A binder at this site has to deal with two kinds of chemistry side by side: small hydrophobic side chains along β-strands, and loops that carry both positive and negative charges. The target was a bacterial transposase IS200-like domain-containing protein, and the binder was a 113-residue nanobody. All structures and outcomes here were computed, and none was checked by experiment.

Target sequence: MLACLILGVKCLKSHYHCVYKLTYHLVLVTKYRRECFTDDMLNRLEEIVRKSCEDWEIELLEFNGEADHVHLLLDMHPNIMPSKFINNLKTVTSRLLRKEYADHLQKFYWKPVLWTRAYCLLTTGGATIETIRQYIQNQDRPS

Starting nanobody: EVQLVESGGGVVQPGGSLRLSCVASRINYILGMVAWYRQTPGNQRDWLATILLNGDTEYADSVKGRFTVSRDNAKNTVYLQMNSLRPEDTALYYCRDYVLNYWGQGTLVTVSS

A model of the two together, with the target as the first chain:
């Protein structure tokens, strides 16, 4: 299913080369909008996300969430296909959280799901990045 | 600062229809992922439907077939068309923007004879 995708390009210049990254605001939402995340689950999810970003050479600038969704601020090289990264991220996070929090998640899901198929991915401009960082930092974390 | 404003609530007889609207207070704020929720007294908010910027939709089973979410990007407005209304649809209806997690103040829908 097609997700909401808006792309932009920003060139970050270095001393010797033009280095450019694209900054994205990614929103992932739980299947059926179930309020299933605890604070501990969000902390663990951040660890998994950070590891996945490292493996893909993507910079995770911010991570936070609430009981039914997460926000990521990501810098990735334009050669990375965001849909491939996001699909892999959803698969890895779903498998690990469903294994590690099985008793809790069984109260919300009878099938092996966690995320809805759709996600929102928006590019950010330089001037708005700090505004989005502060918004993400100020999420109402679950208990 | 962005606020969401719902409108279109009111009193309607069973079997009737209402159309709710949700607008952002700033014309240039893009509503990337908008959901409708409802809440009855003493209960948690229930998710009803979601619409993405590209028009893709998803519905809760409880309202599928009766409710339709749509958007008019020229007016920066998201709609919830509610048909075949039942007394159990009586609730305070909210729109929510997931991109920056804004909520509206709610609009009351009452379905009664």
């Amino acid at each position: 299913m097609l997700a909401c995708l808006i792309l932009g390009v920003k060139c970050l210049k270095s001393h010797y080369h033009c280095v450019y990254k694209l900054t994205y605001h990614l929103v992932l939402v739980t299947k059926y909008r179930r309020e299933c995340f605890t604070d501990d689950m969000l902390n663990r999810l951040e660890e998994i996300v950070r590891k996945s970003c490292e493996d893909w050479e993507i910079e995770l600038l911010e991570f936070n969430g609430e009981a039914d969704h997460v926000h990521l601020l990501l810098d990735m090289h334009p050669n990375i296909m965001p849909s491939k990264f996001i699909n892999n991220l959803k698969t890895v996070t779903s498998r690990l959280l469903r294994k590690e929090y099985a008793d809790h998640l069984q109260k919300f899901y009878w099938k092996p799901v966690l995320w809805t198929r759709a996600y929102c991915l928006l590019t950010t401009g330089g001037a708005t990045i700090e505004t989005i960082r502060q918004y993400i930092q100020n999420q109402d974390r679950p208990s | 600062e962005v606020q969401l404003v719902e409108s279109g609530g009111g009193v309607v007889q069973p079997g009737g229809s209402l159309r709710l609207s949700c607008v952002a207070s700033r014309i240039n704020y893009i509503l990337g992922m908008v959901a409708w929720y409802r809440q009855t007294p003493g209960n948690q908010r229930d998710w009803l439907a979601t619409i993405l910027l590209n028009g893709d939709t998803e519905y809760a089973d409880s309202v599928k077939g009766r409710f339709t979410v749509s958007r008019d990007n020229a007016k920066n407005t998201v709609y919830l068309q509610m048909n075949s209304l039942r007394p159990e649809d009586t609730a305070l209806y909210y729109c929510r923007d997931y991109v920056l997690n804004y909520w509206g103040q709610g609009t009351l829908v009452t379905v009664s004879s």

Numbering runs sequentially along each chain, without an antibody scheme. Each variant was made from, and compared with, the best design so far, which I call the reference.

The first variant changed E to D at position 58, in CDR2, and predicted affinity stayed about level. The shorter acid kept the salt bridge to target R33 and the hydrogen bond to target T116, suggesting that either length could reach these partners. Elsewhere, binder Y37 lost its hydrogen bond to target D68. The starting design remained the reference.

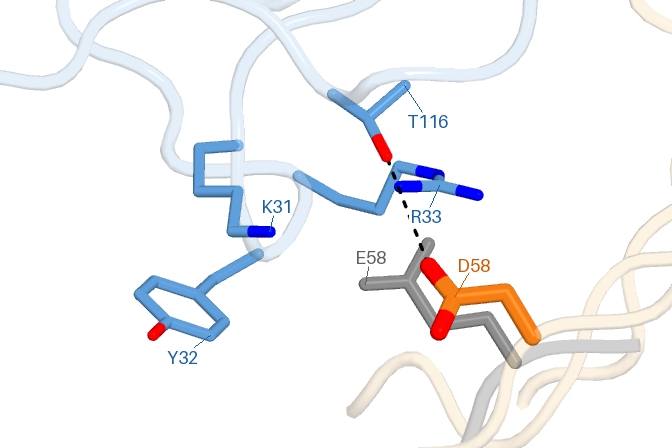
E to D at position 58, with the old side chain in gray, the new one in orange, and target K31, Y32, R33 and T116 in blue. Each close-up shows one of several predicted models, with close polar atoms joined by dashes; the text counts only contacts that most of the models share.

The second variant combined T to D at position 50, Y to F at position 98 and L to F at position 100. Predicted affinity rose sharply, and all three changes entered the reference. In CDR2, T50 had hydrogen bonded to target R33 and rested against it, whereas D50 formed a salt bridge with it. In CDR3, F98 kept the ring contacts with target V29, R33 and H69 but gave up the tyrosine's hydrogen bond to D68. F100 retained the packing and backbone hydrogen bond with target Y135 and also reached I132.

Charge pairing and a larger hydrophobic surface plausibly outweighed the losses, which included binder M33's contacts with target Y119 and C120 and binder Y37's bond to D68. No single change could be given the credit.

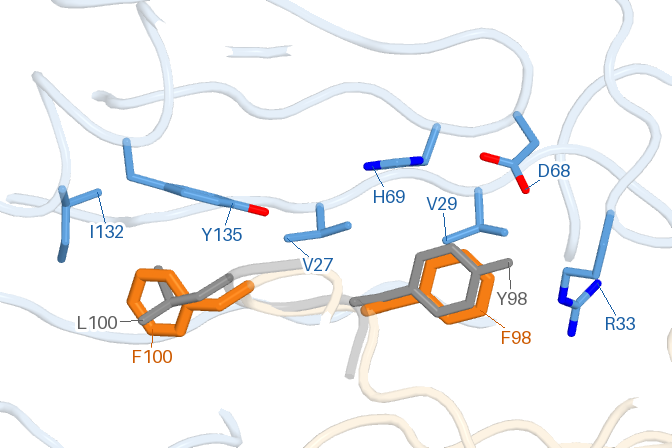
Y to F at position 98 and L to F at position 100, with target V29, R33, H69, I132 and Y135.

Changing I to V at position 30 along with F to K at position 98 gave a variant that scored far below the reference. It could not be placed on the target with confidence, so there were no new contacts to read. Binder I30 had made no steady contact, while F98 had lain against target V29, R33 and H69. I suspect the lysine, which removed the ring and would have put a positive charge near R33, though it was not tested alone.

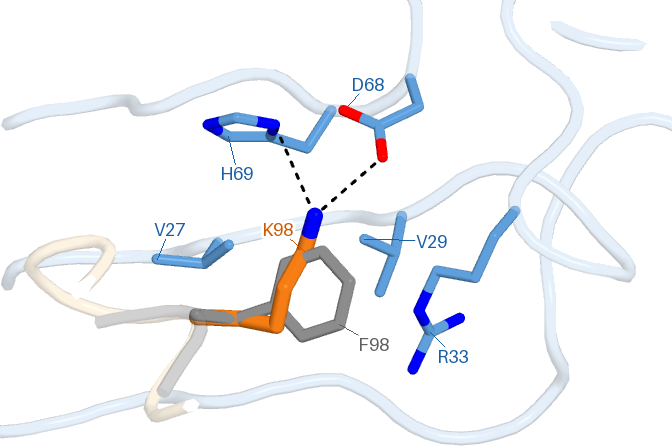
F to K at position 98, shown with target V29, R33, D68 and H69.

Next came Y to V at position 29 with F to W at position 98, a pair predicted to boost binding. Binder position 29, in CDR1, had no lasting contact before or after. W98 covered target V29, R33 and H69 and extended to D68, while neighboring binder V99 gained a backbone hydrogen bond to target Y135. The larger indole probably fitted this junction of strand and loops more fully, although an indirect effect from position 29 remained possible. Both changes were carried forward.

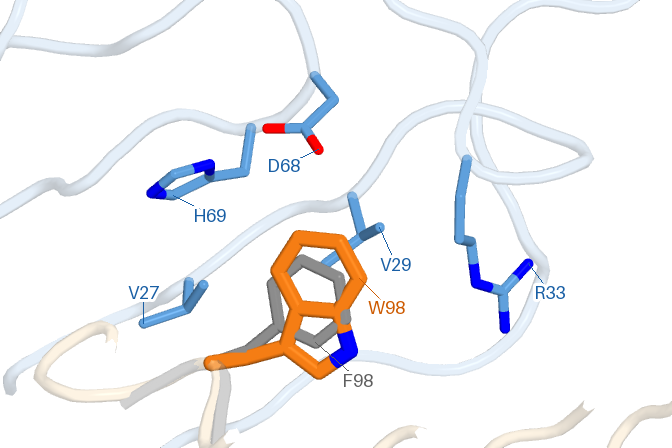
F to W at position 98, among target V27, V29, R33, D68 and H69.

With N to R at position 101, in CDR3, predicted affinity fell. The asparagine had only grazed target E66 and Y135. The arginine made salt bridges with target E66 and D140, a backbone hydrogen bond to Y135 and a hydrogen bond to the backbone of N138, while binder F100 lost its backbone bond to Y135. These contacts did not readily explain the drop. Perhaps the new pairings failed to repay that lost bond and the cost of ordering a long, well-solvated side chain. The reference kept N101.

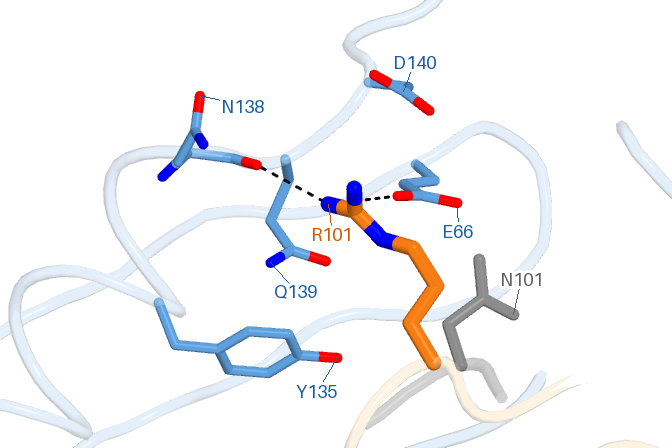
N to R at position 101, with target E66, Y135, N138 and D140.

Another variant carried V to Y at position 29, T to K at position 57 and W to Y at position 98. It scored below the reference and was dropped. Binder positions 29 and 57 had no steady hold on the target in either form. Y98 touched only target V29, giving up the tryptophan's contacts with R33, D68 and H69, so reduced coverage there was the likeliest cause.

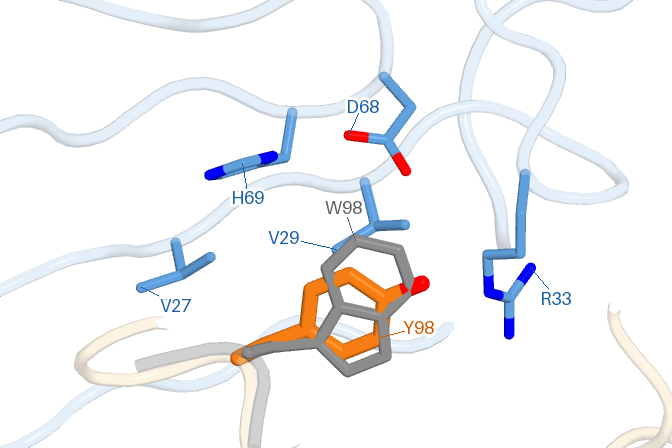
W to Y at position 98, with target V27, V29, R33, D68 and H69.

For R to N at position 96, at the base of CDR3, the predicted effect was strongly negative. R96 had formed a salt bridge with target D68. The short, neutral asparagine hydrogen bonded to target R33 instead, and the nanobody shifted on the surface. Binder Y37 now met target R33, and W98 gained contacts with target T116 and A118. Meanwhile binder M33 left target V29, W47 came off R33, and the salt bridge from D50 to R33 broke. Such wide effects from one change suggested that R96 helped set the orientation of the whole binder, and it stayed in the reference.

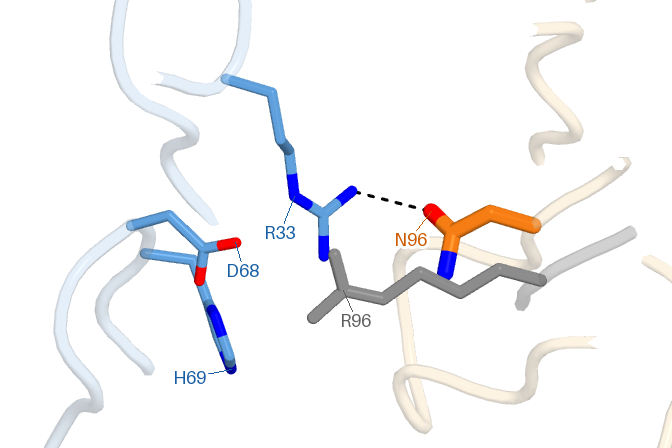
R to N at position 96, near target R33, D68 and H69.

After a change of G to Y at position 32, in CDR1, predicted affinity was higher. The glycine had scarcely reached target C120, whereas the tyrosine lay against both C120 and L122. The ring seemed to cover hydrophobic strand surface that a residue with no side chain had left open. This variant became the reference.

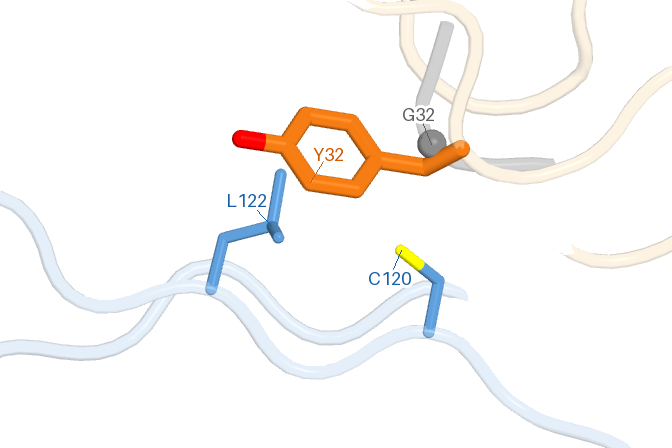
G to Y at binder position 32, beside target C120 and L122.

On that background, W to Y at position 98 was made alone, and predicted affinity fell steeply. The tyrosine still met target V29 and R33 but no longer D68 or H69, and binder V99 lost its contact with target L122. This comparison isolated position 98 and favored tryptophan over tyrosine, probably because the broader ring both spanned the patch and helped seat the adjacent part of CDR3.

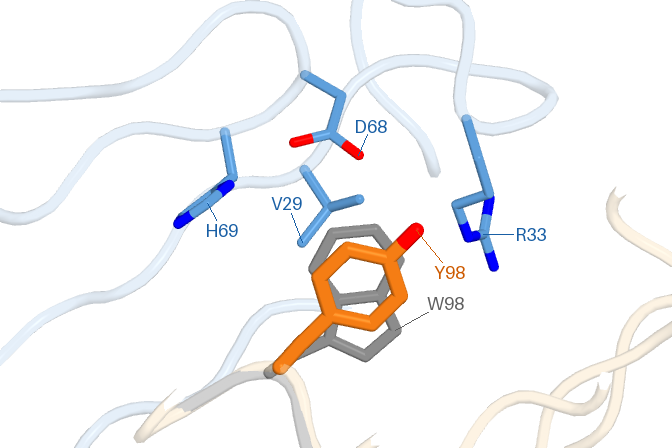
W to Y at position 98, alongside target V29, R33, D68 and H69.

The combination of D to Q at position 50, E to L at position 58 and R to W at position 96 was predicted to diminish binding greatly. No reliable bound arrangement emerged. In the reference, D50 had paired with target R33, E58 with K31 and R33 while also hydrogen bonding to T116, and R96 with D68. Neutral replacements could form none of those salt bridges, which offered a reasonable explanation without showing which loss mattered most.

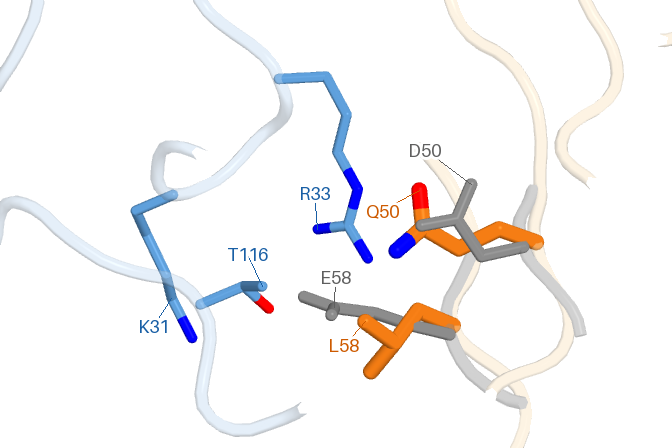
E to L at position 58 and D to Q at position 50, laid onto the earlier design's pose, with target K31, R33 and T116.

A variant with E to W at position 58, R to K at position 96 and F to V at position 100 scored far below the reference, and its position on the target was uncertain. Tryptophan put neutral bulk where an acid had engaged target K31 and R33, and valine removed the ring that had rested on target Y135. Lysine kept the charge that had paired with target D68, though without arginine's flat, multidentate head. Any of these could have contributed.

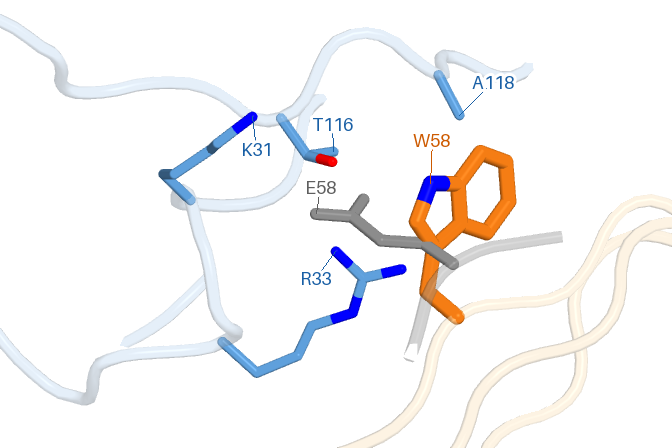
E to W at position 58, with target K31, R33, T116 and A118.

When R to K at position 96 was joined by W to E at position 98 and F to I at position 100, predicted affinity was much lower. Again the modelled complex was too doubtful to interpret. Glutamate would have replaced the broad indole with a negative charge close to target D68, and isoleucine offered target Y135 no aromatic face. Whether lysine alone could have served at position 96 remained unresolved.

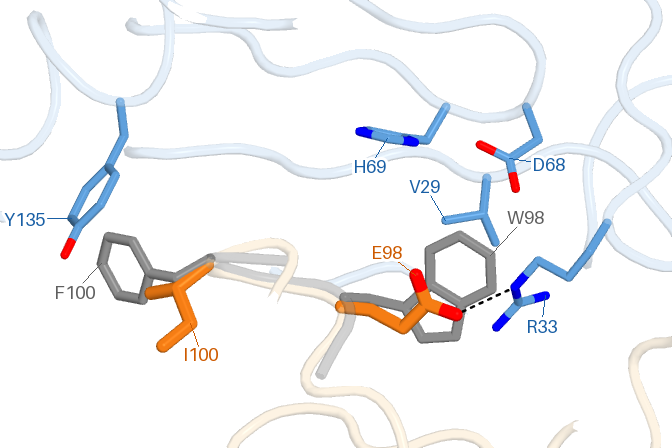
W to E at position 98 and F to I at position 100, with target V29, R33, D68, H69 and Y135.

The next variant brought together Y to M at position 32, W to F at position 98 and V to W at position 99. The predicted effect was large and negative. Binder M32 lost the tyrosine's hold on target C120 and L122, and F98 fell short of target D68. V99 had touched target C120 and L122, and W99 added H25, V27 and L121 but lacked the backbone hydrogen bond to Y135. Binder M33 and L53 also picked up target C120. The added hydrophobic contact apparently did not make up for what was lost, and the reference stood.

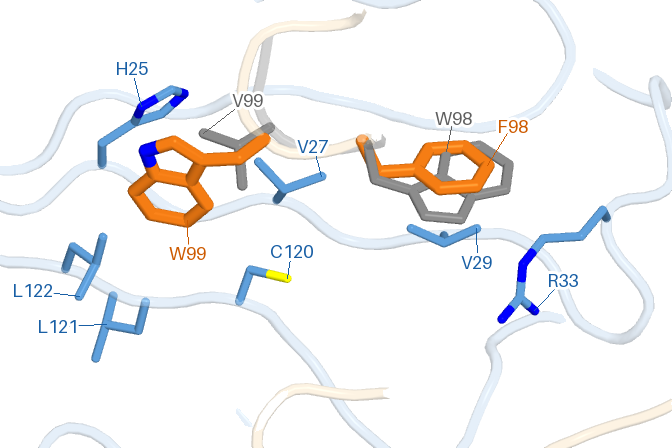
V to W at position 99 and W to F at position 98, with target H25, V27, V29, R33, C120, L121 and L122.

Changing Y to G at position 32 and W to Y at position 98 restored two starting residues, and predicted affinity fell a long way. Binder G32 only brushed target C120 and no longer reached L122, while Y98 kept target V29 and H69 but lost R33 and D68. This agreed with the single changes at both positions, each of which had favored the larger side chain.

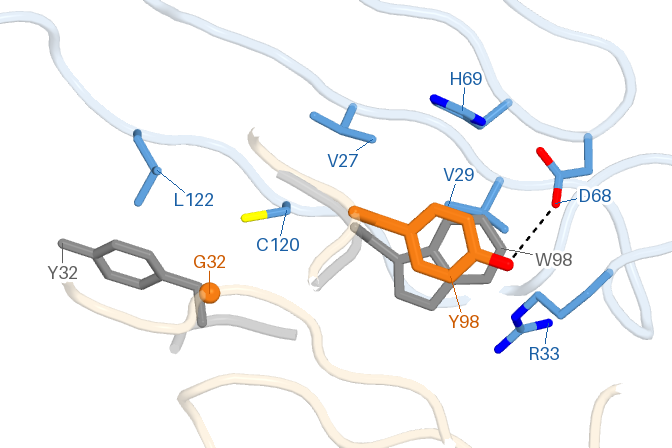
W to Y at position 98 and Y to G at position 32, with target V29, R33, D68, H69, C120 and L122.

Together, D to V at position 50, L to W at position 52 and F to Y at position 100 were predicted to diminish binding severely. The variant had no convincing placement on the target. Valine could not keep the salt bridge to target R33, tryptophan may have been too bulky where leucine had met target A118, and tyrosine added a hydroxyl to the ring that had faced target Y135. Their separate effects could not be told apart.

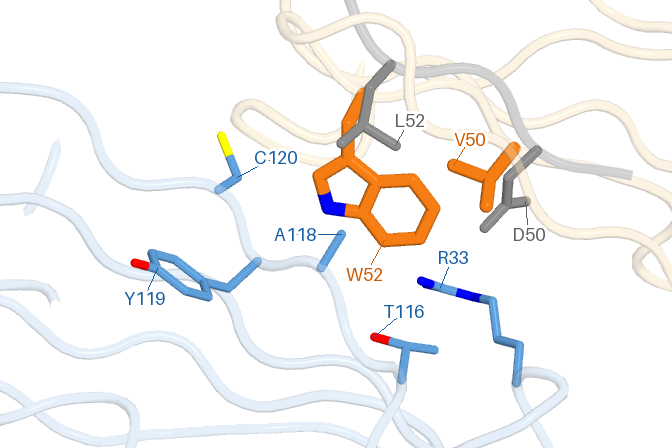
L to W at position 52 and D to V at position 50, with target R33, T116, A118, Y119 and C120.

The best design overall was the variant that introduced G to Y at position 32. It also carried Y to V at position 29, T to D at position 50, Y to W at position 98 and L to F at position 100. Its predicted affinity was far higher than that of the start, and its interface was modelled with confidence.

Final nanobody: EVQLVESGGGVVQPGGSLRLSCVASRINVILYMVAWYRQTPGNQRDWLADILLNGDTEYADSVKGRFTVSRDNAKNTVYLQMNSLRPEDTALYYCRDWVFNYWGQGTLVTVSS

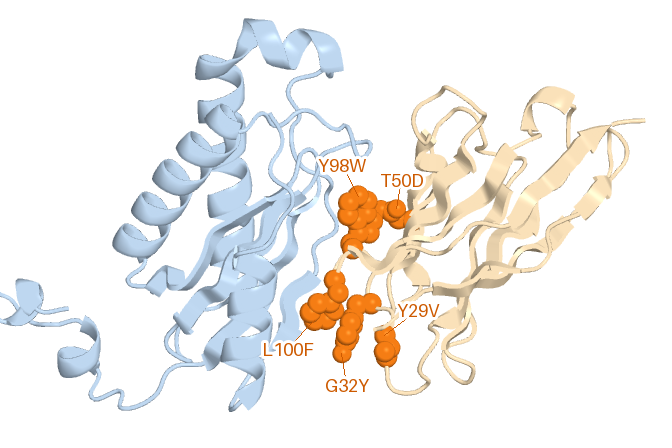
The final complex, with the target in pale blue, the binder in pale orange and the side chains that differ from the start as orange spheres.

For this target, the predictions favored matched charges against the loops. That meant acids at binder positions 50 and 58 facing target R33, with E or D about equal at 58 in the starting design, and arginine at 96 facing target D68. Beside those charges they favored aromatic cover: tryptophan at 98 across target V29, R33, D68 and H69, and tyrosine at 32 over target C120 and L122. Single changes supported the choices at 32, 96 and 98, whereas D50 and F100 were only tested in combinations. Binder V99, F100 and N101 made backbone hydrogen bonds to target Y135, with the F100 ring resting against it, and binder M33, W47 and L52 supplied further packing.

The predictions argued against neutralizing the paired charges, putting a smaller or charged residue at 98, or leaving 32 without its ring. They also gave reason to be wary of arginine at 101 and tryptophan at 99, since both appeared in variants that gained contacts, lost a backbone hydrogen bond to target Y135 and had lower predicted affinity.